The target is an AMP-binding protein from Enterobacteriaceae.

Target sequence: DAVERVARYLRQQGIGRGQVVGIIAEHSAQTVMVIYGILRCGAAFLPLNPALPTTRLYAMCRKAQVAHILYDPAMHELTQALALPASSLLQALATSALARE

Starting minibinder: MSEDEKIDKEVDSRIRIEPGTGLDSYAMGGLAFAMAYYLRGVRNLDEILERAERLAKKNFPELSEEELKEVMEKVKKLLKEVFKELEEEQ

Predicted starting complex, target first:
Amino acid sequence: DAVERVARYLRQQGIGRGQVVGIIAEHSAQTVMVIYGILRCGAAFLPLNPALPTTRLYAMCRKAQVAHILYDPAMHELTQALALPASSLLQALATSALARE
Amino acid sequence: MSEDEKIDKEVDSRIRIEPGTGLDSYAMGGLAFAMAYYLRGVRNLDEILERAERLAKKNFPELSEEELKEVMEKVKKLLKEVFKELEEEQ
Repeated sequence: DAVERVARYLRQQGIGRGQVVGIIAEHSAQTVMVIYGILRCGAAFLPLNPALPTTRLYAMCRKAQVAHILYDPAMHELTQALALPASSLLQALATSALARE
Repeated sequence: MSEDEKIDKEVDSRIRIEPGTGLDSYAMGGLAFAMAYYLRGVRNLDEILERAERLAKKNFPELSEEELKEVMEKVKKLLKEVFKELEEEQ
């Protein structure tokens, strides 16, 4: 189940209650599953509209104290500019971090 | 306690939309509300949308009634696409 895989992945990254995950992604079924995975692990999510200026996105992340960003691979460069821990949506859906403590 | 109240308590302040970022951002929040009901077994589209709208109104008080209606129309369109994709995966 994709929702449970995402939730498990985020917990392995140390993400849970009281933390905020930023999302930079297009509207798709995968994105919806990822959003619900964030909620399932107890965290909050913050949509980061890639059409906004990077300086505004950076300020939004600072204001909300974003702990992690999940992004559509097409938004890799924008995500790097935010200088926060980040993973692609595909990585979270694949549960590729299962080998971590 | 009803599923509405459980979902409302679980998502309280966990869907964060910055004002001025566009109604598409609020639609993502509404989709999260809708999917919470879907994953708990609700399958009637109108019921899902009605319940998601109630949570969106509570959680996005800065939206006017007209803006909320526009957000929920966007949610409806996206949710229909999500349901189609979920059916096709079976």

Every structure and binding effect here is a model's prediction, and experiments might show otherwise.

## Step 1: Glu18Lys

The binder's loop residue Glu18 rests against target Met60. Which is predicted to bind more strongly, Glu18Lys or the incumbent, our best design so far?

The incumbent, which is still the starting design. The variant cannot be placed reliably, so its contacts are unknown, but target Arg56 and Lys63 lie nearby and may repel a positive side chain.

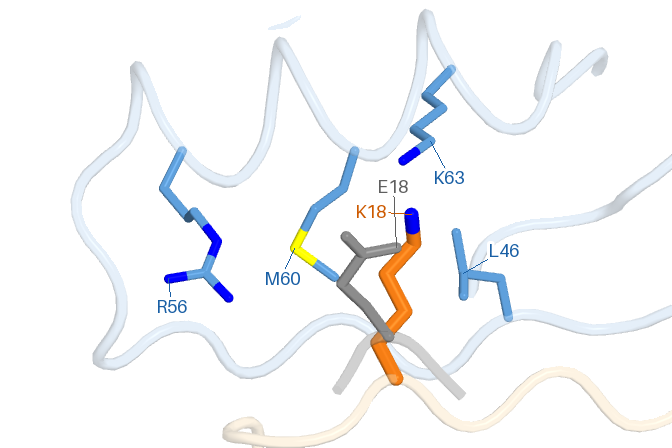
Glu18Lys near target Arg56, Met60 and Lys63, with the old side chain gray, the new one orange and target residues blue. Throughout, dashed lines are the polar contacts of just the one model drawn; the text follows the consensus of the predictions, so the two can differ.

## Step 2: Glu18Arg, Leu78Phe, Leu86His

Glu18 touches target Met60, while Leu78 and Leu86, on the binder's fourth helix, touch target His27 and Met33. Is the triple variant predicted to bind less well than the incumbent?

Yes, less well, and again its placement is uncertain. Charge repulsion at position 18 would fit, though either leucine mutation could contribute.

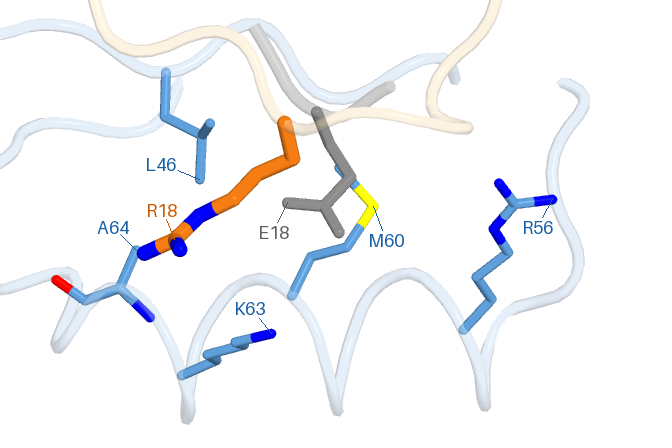
Glu18Arg near target Arg56, Met60 and Lys63.

## Step 3: Met28Phe, Leu78Asp

Met28, on the binder's second helix, meets target His27, Ile35 and Pro47, and Leu78 also meets His27. How would you rate this pair's predicted effect on binding?

Neutral, most likely, so the incumbent stays. Phe28 additionally reaches target Ile23 and Thr31, and Asp78 hydrogen-bonds to His27, but binder Asp24 loses touch with that histidine. Gains and losses may cancel.

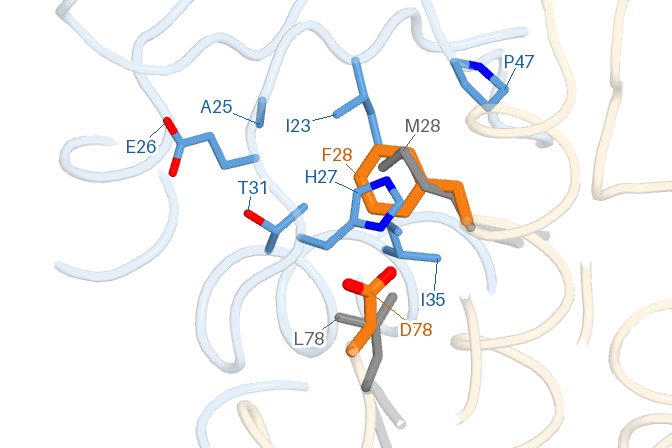
Met28Phe and Leu78Asp around target Ile23, His27, Thr31, Ile35 and Pro47.

## Step 4: Ile17Val, Leu39Glu

The binder's loop residue Ile17 lies against target Pro47, and its second-helix Leu39 against target Tyr36. Do these mutations weaken or strengthen the modelled association?

They strengthen it, giving a new incumbent. Val17 keeps the proline contact, while Glu39 hydrogen-bonds to Tyr36 and forms a salt bridge with target Arg40. That charge pairing is a plausible cause, although neither mutation is tested alone.

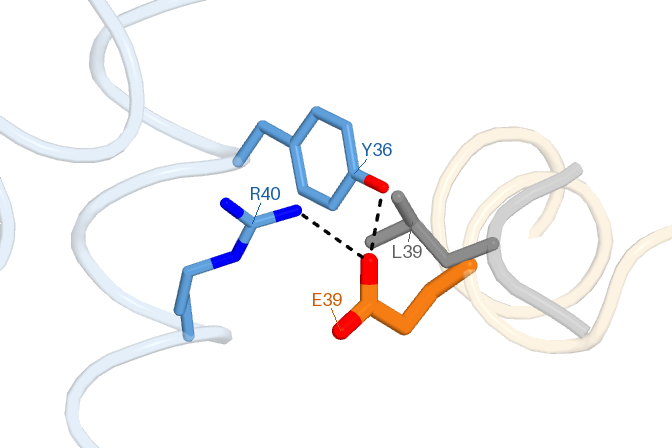
Leu39Glu beside target Tyr36 and Arg40, with the old binder laid onto the new pose.

## Step 5: Thr21Asp, Leu78Val, Glu89Asp

In the binder's loop, Thr21 touches target Leu52 and Met60, and its backbone hydrogen-bonds to Asn49. Leu78 meets target His27, Ser28 and Val32, and Glu89 grazes target Asp1. How does the variant stack up on predicted binding?

Behind the incumbent. Asp21 keeps only the backbone bond, Val78 no longer reaches Val32, and Asp89 has no stable partner. Lost nonpolar contact may be the cost, at either position 21 or 78.

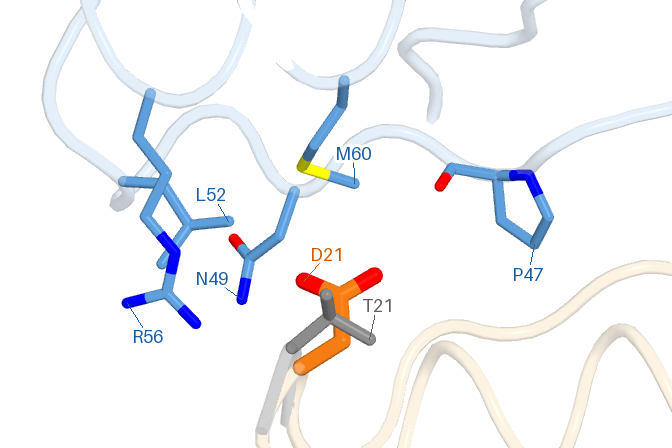
Thr21Asp near target Asn49, Leu52 and Met60.

## Step 6: Asp24Tyr

Asp24, early in the binder's second helix, touches target His27 and bonds to it through the backbone. How would you describe the predicted impact of Asp24Tyr on binding?

Positive, most likely, and it joins the incumbent. Tyr24 keeps those contacts, hydrogen-bonds to the backbone of target Ala25, and lies against Ala25, Leu48, Asn49 and Pro50. The ring probably covers surface that the short aspartate leaves open.

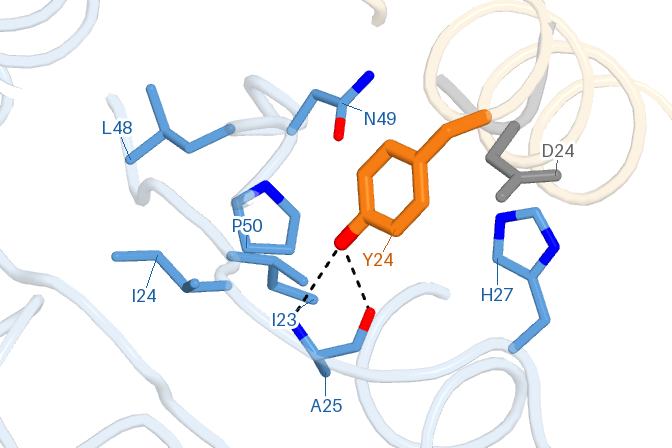
Asp24Tyr among target Ala25, His27, Leu48, Asn49 and Pro50.

## Step 7: Leu31Glu

Further along that helix, Leu31 touches target Val32. Which should bind more strongly in the model, Leu31Glu or the incumbent?

The variant appears stronger and takes over. Glu31 still touches Val32 and adds a hydrogen bond to target His27, although binder Tyr24 lets go of that histidine. Glutamate seems to suit both neighbors, offering a carbon stem to the valine and a carboxylate to the imidazole.

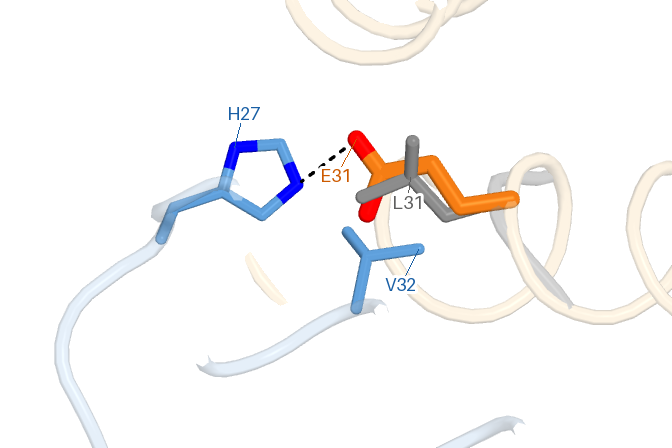
Leu31Glu beside target His27 and Val32.

## Step 8: Thr21Ser, Ser25Thr

Thr21 sits against target Leu52 and Met60, and the binder's second-helix Ser25 against target Pro47. Is this variant expected to bind less well than the incumbent?

Yes, less well. Ser21, lacking threonine's methyl group, loses both nonpolar partners but keeps the backbone bond to target Asn49. Thr25 gains contact with Asn49 as binder Tyr24 loses target Leu48. Either mutation could be responsible.

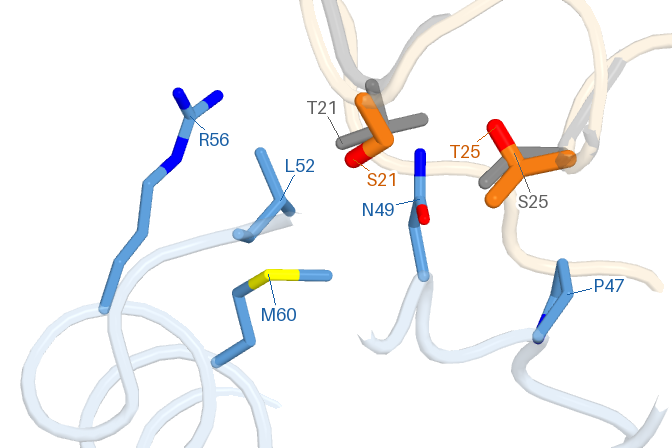
Thr21Ser and Ser25Thr near target Pro47, Asn49, Leu52 and Met60.

## Step 9: Thr21Gly, Glu39Leu

Thr21 again starts against target Leu52 and Met60, while Glu39 bonds to target Tyr36 and Arg40. How would you rate these mutations for predicted binding?

Harmful, most likely, so both are dropped. Gly21 keeps only its backbone bond. The restored leucine touches target Tyr36, Leu39 and Arg40 but makes no hydrogen bond or salt bridge. This fits a preference for glutamate without isolating it.

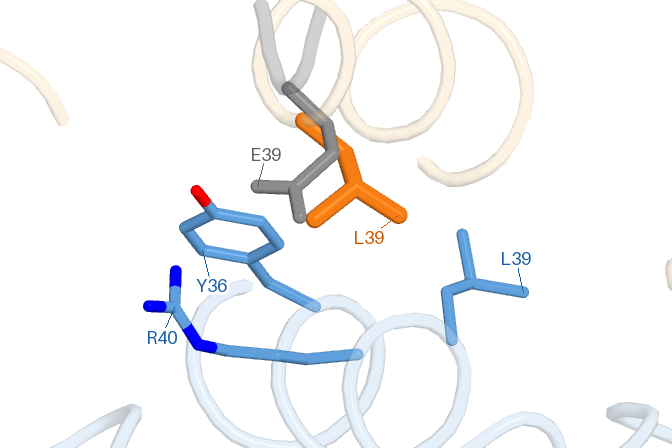
Glu39Leu beside target Tyr36, Leu39 and Arg40.

## Step 10: Ile15Trp, Thr21Tyr

The binder's loop residue Ile15 touches target Leu39 and Phe45, and Thr21 engages target Asn49, Leu52 and Met60. Do two aromatic replacements weaken or strengthen the modelled association?

They weaken it greatly and are discarded. Trp15 trades Leu39 for target Pro47, Tyr21 keeps only Met60, and binder Val17 comes off Pro47. One or both rings may be too bulky for the loop to lie in place.

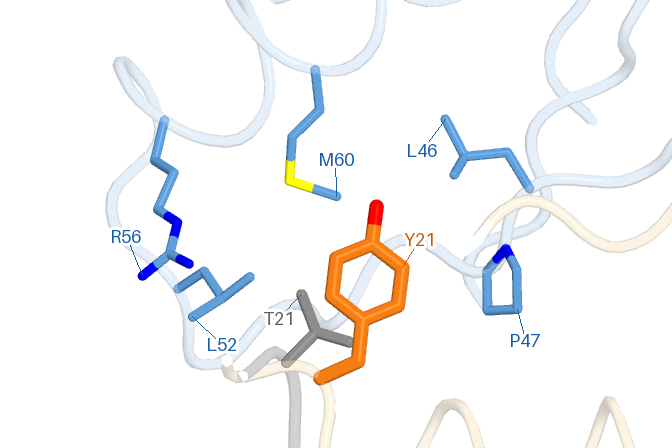
Thr21Tyr near target Leu52, Arg56 and Met60.

## Step 11: Ser25Thr

This time Ser25, which touches target Pro47, changes alone. Where does Ser25Thr stand against the incumbent on predicted binding?

Behind it. Thr25 adds target Asn49, but binder Arg16 loses target Ala44 and Leu46, and Tyr24 loses target Leu48. The extra methyl may nudge the binder out of position. This mutation could also account for step 8, leaving Thr21Ser's own effect unknown.

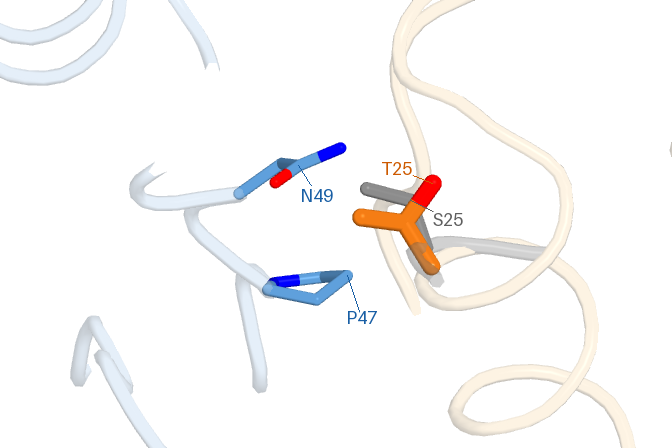
Ser25Thr beside target Pro47 and Asn49.

## Step 12: Arg16Lys

The binder's loop residue Arg16 touches target Ala44 and Leu46 and pairs backbone to backbone with Phe45 on a target strand. What impact on binding would you expect the model to give Arg16Lys?

Negative, most likely, so arginine stays. Lys16 keeps the charge and those contacts, but binder Pro19 loses its backbone bond to target Arg56. The local contacts offer little explanation; perhaps the loop shifts.

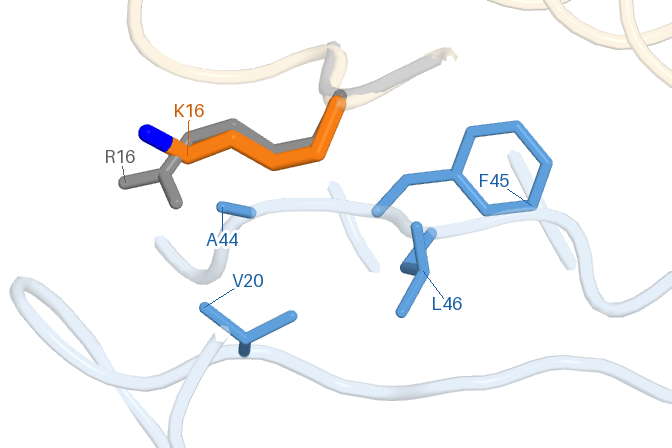
Arg16Lys beside target Ala44, Phe45 and Leu46.

## Step 13: Leu78Phe, Leu86Ile

On the binder's fourth helix, Leu78 touches target His27 and Ser28, and Leu86 touches target Met33 and Tyr36. Which is predicted to bind more strongly, variant or incumbent?

The incumbent, by a wide margin. Phe78 adds target Ala29, but Ile86 makes no lasting contact, and binder Met35 comes off target Val32. The ring or the differently branched isoleucine may upset how the helices sit together.

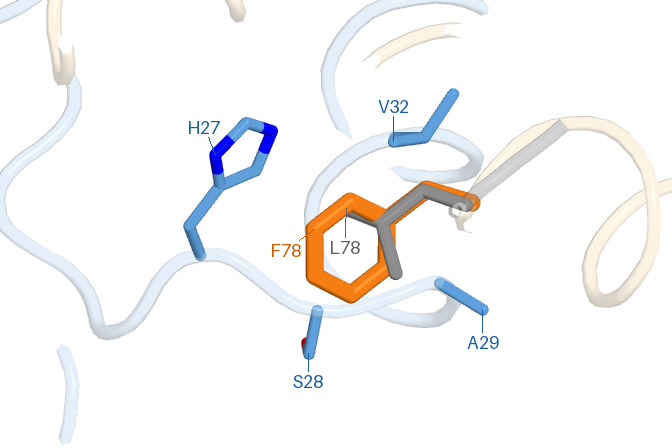
Leu78Phe near target His27, Ser28, Ala29 and Val32.

## Step 14: Pro19Trp, Tyr24Met, Glu89Met

The backbone of binder Pro19 bonds to target Arg56, Tyr24 covers target Ala25 and Leu48 through Pro50, and Glu89 meets target Asp1 and Ala2. Does the variant bind less well than the incumbent in the model?

Yes, far less well. Trp19 keeps the backbone bond, Met24 touches only target His27, and Met89 only Asp1. Losing the tyrosine ring is a reasonable suspect, but so is losing proline's rigidity.

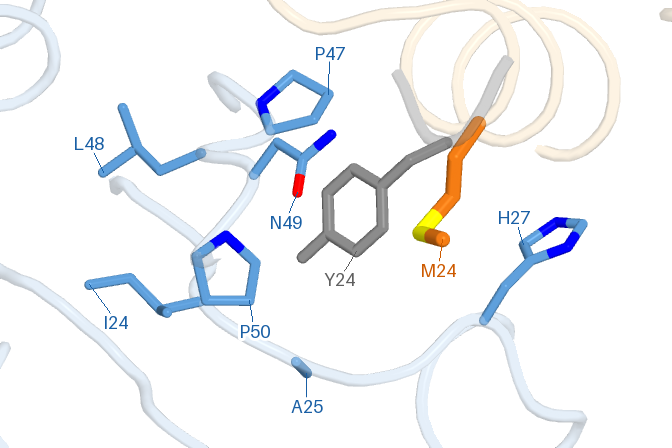
Tyr24Met near target Ala25, His27, Leu48, Asn49 and Pro50.

## Step 15: Ile15Val, Lys74Ile, Leu78Met

Ile15 touches target Leu39 and Phe45. On the binder's fourth helix, Lys74 touches target His27, and Leu78 touches His27 and Ser28. How would you rate the trio's predicted effect on binding?

Beneficial, most likely, and all three enter the incumbent. Val15 keeps Phe45, Ile74 only brushes His27, and Met78 extends to target Ala29 and Val32. Binder Tyr24 returns to His27, giving up several other contacts. Flexible methionine may fit the target helix better, but the credit cannot be divided.

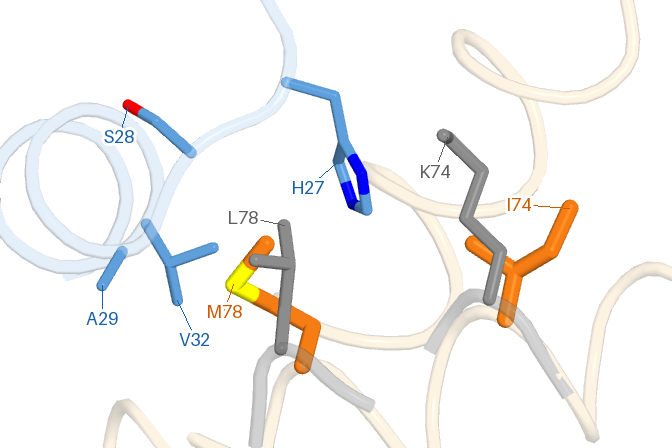
Leu78Met and Lys74Ile near target His27, Ser28, Ala29 and Val32.

## Step 16: Glu31Gln

Binder Glu31 hydrogen-bonds to target His27 and touches Val32. Does Glu31Gln weaken or strengthen the predicted association?

It weakens it sharply, so glutamate stays. Gln31 keeps Val32 but loses His27. The two side chains are nearly the same size, which suggests that the carboxylate matters, just as the comparison with leucine does.

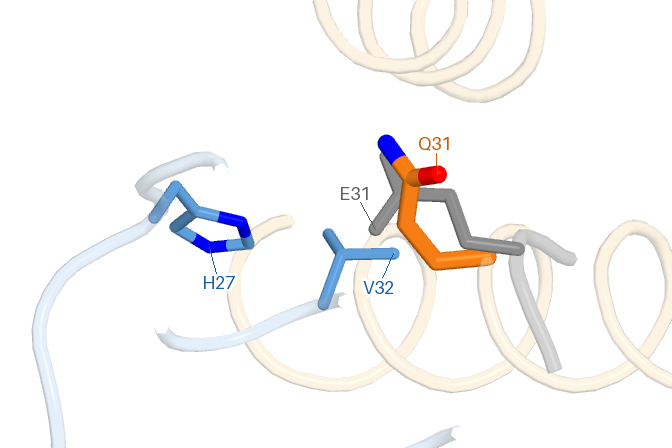
Glu31Gln beside target His27 and Val32.

## Step 17: Arg16Ala, Leu86Phe

Arg16 lies along target Ala44, Phe45 and Leu46, and Leu86 against target Met33 and Tyr36. How does this variant compare with the incumbent on modelled binding?

Far behind it. Ala16 retains only Leu46 and the backbone pairing with Phe45, while Phe86 adds target Val3. Reduced cover of the strand may hurt, as may crowding by the ring.

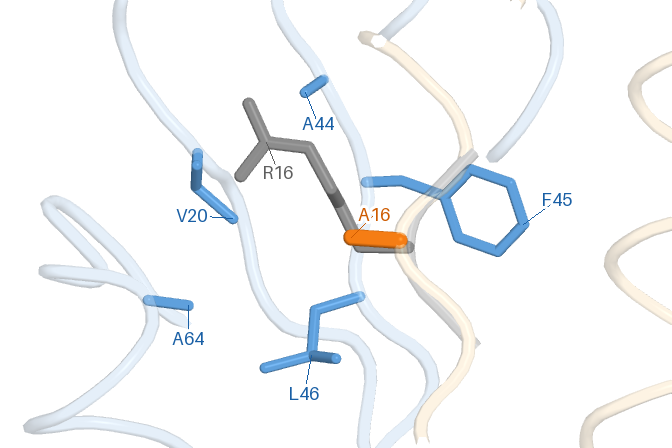
Arg16Ala near target Ala44, Phe45 and Leu46.

## Step 18: Pro19Asn

The binder's loop residue Pro19 reaches target Arg56 through a backbone hydrogen bond. How would you describe the predicted impact of Pro19Asn?

Negative, most likely, so proline stays. Asn19 keeps the bond, but binder Arg14, Val15 and Arg16 lose contacts with target Ala44 or Phe45. Proline probably helps by holding the loop in shape.

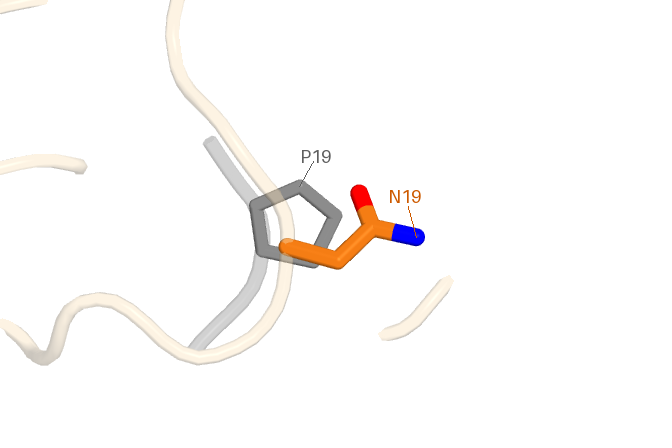
Pro19Asn, with no target residue close enough to be drawn.

## Step 19: Pro19Gln, Ile74Phe, Leu86Phe

Pro19 bonds to target Arg56, Ile74 skims target His27, and Leu86 touches target Met33 and Tyr36. Which is predicted to bind more strongly, variant or incumbent?

The incumbent, by far. Gln19 keeps the backbone bond, Phe74 settles against His27 and Phe86 adds target Val3, but binder Glu18 loses a salt bridge to target Lys63. A looser loop or crowded helices could outweigh the added contacts.

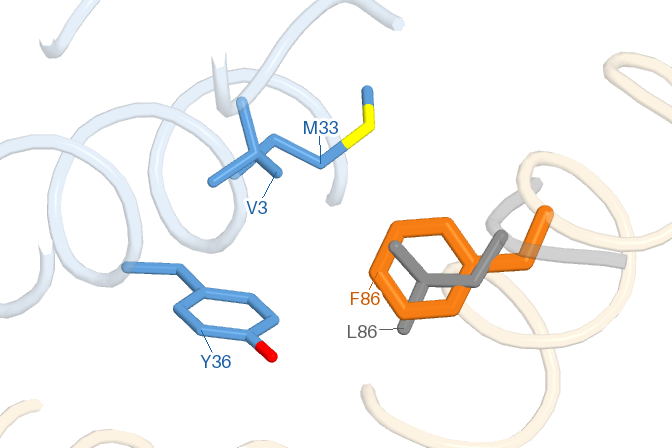
Leu86Phe beside target Val3, Met33 and Tyr36.

## What the target wants

The best design comes from step 15 and is predicted to bind far better than the start, with a confidently modelled interface. It carries Ile15Val, Ile17Val, Asp24Tyr, Leu31Glu, Leu39Glu, Lys74Ile and Leu78Met.

Final sequence: MSEDEKIDKEVDSRVRVEPGTGLYSYAMGGEAFAMAYYERGVRNLDEILERAERLAKKNFPELSEEELKEVMEIVKKMLKEVFKELEEEQ

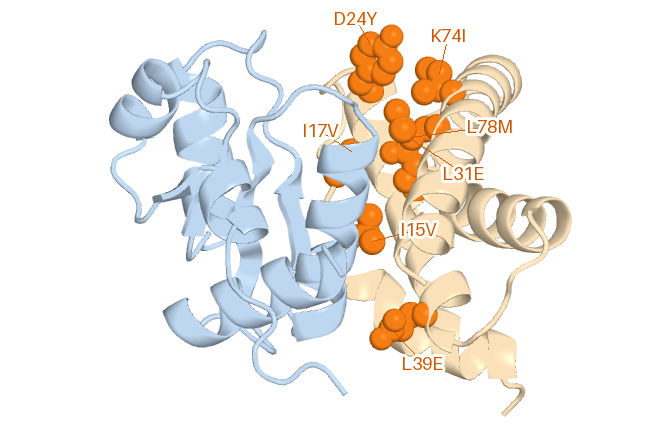
The final complex, with the target pale blue, the binder pale orange and side chains that differ from the start as orange spheres.

The predictions favor a binder loop that lies along the target's strand, with Arg14 and Arg16 pairing their backbones with target Phe45 and Pro19 apparently holding the shape. They favor Glu18 near target Lys63 and, less certainly, Thr21 against target Leu52 and Met60.

On the second helix they favor aromatic Tyr24, small Ser25, and glutamates facing complementary partners: Glu31 at target His27 and, on less direct evidence, Glu39 at target Tyr36 and Arg40. Nonpolar Met28, Met35, Met78, Val82 and Leu86 cover the target surface around Val32, Met33 and Ile35.

The predictions argue against a positive charge at binder position 18, replacing Pro19, and even conservative swaps such as Arg16Lys, Ser25Thr and Glu31Gln. Large rings at positions 15, 21, 74, 78 and 86 also warrant caution, though they appear only in combinations: an added contact often comes with losses elsewhere.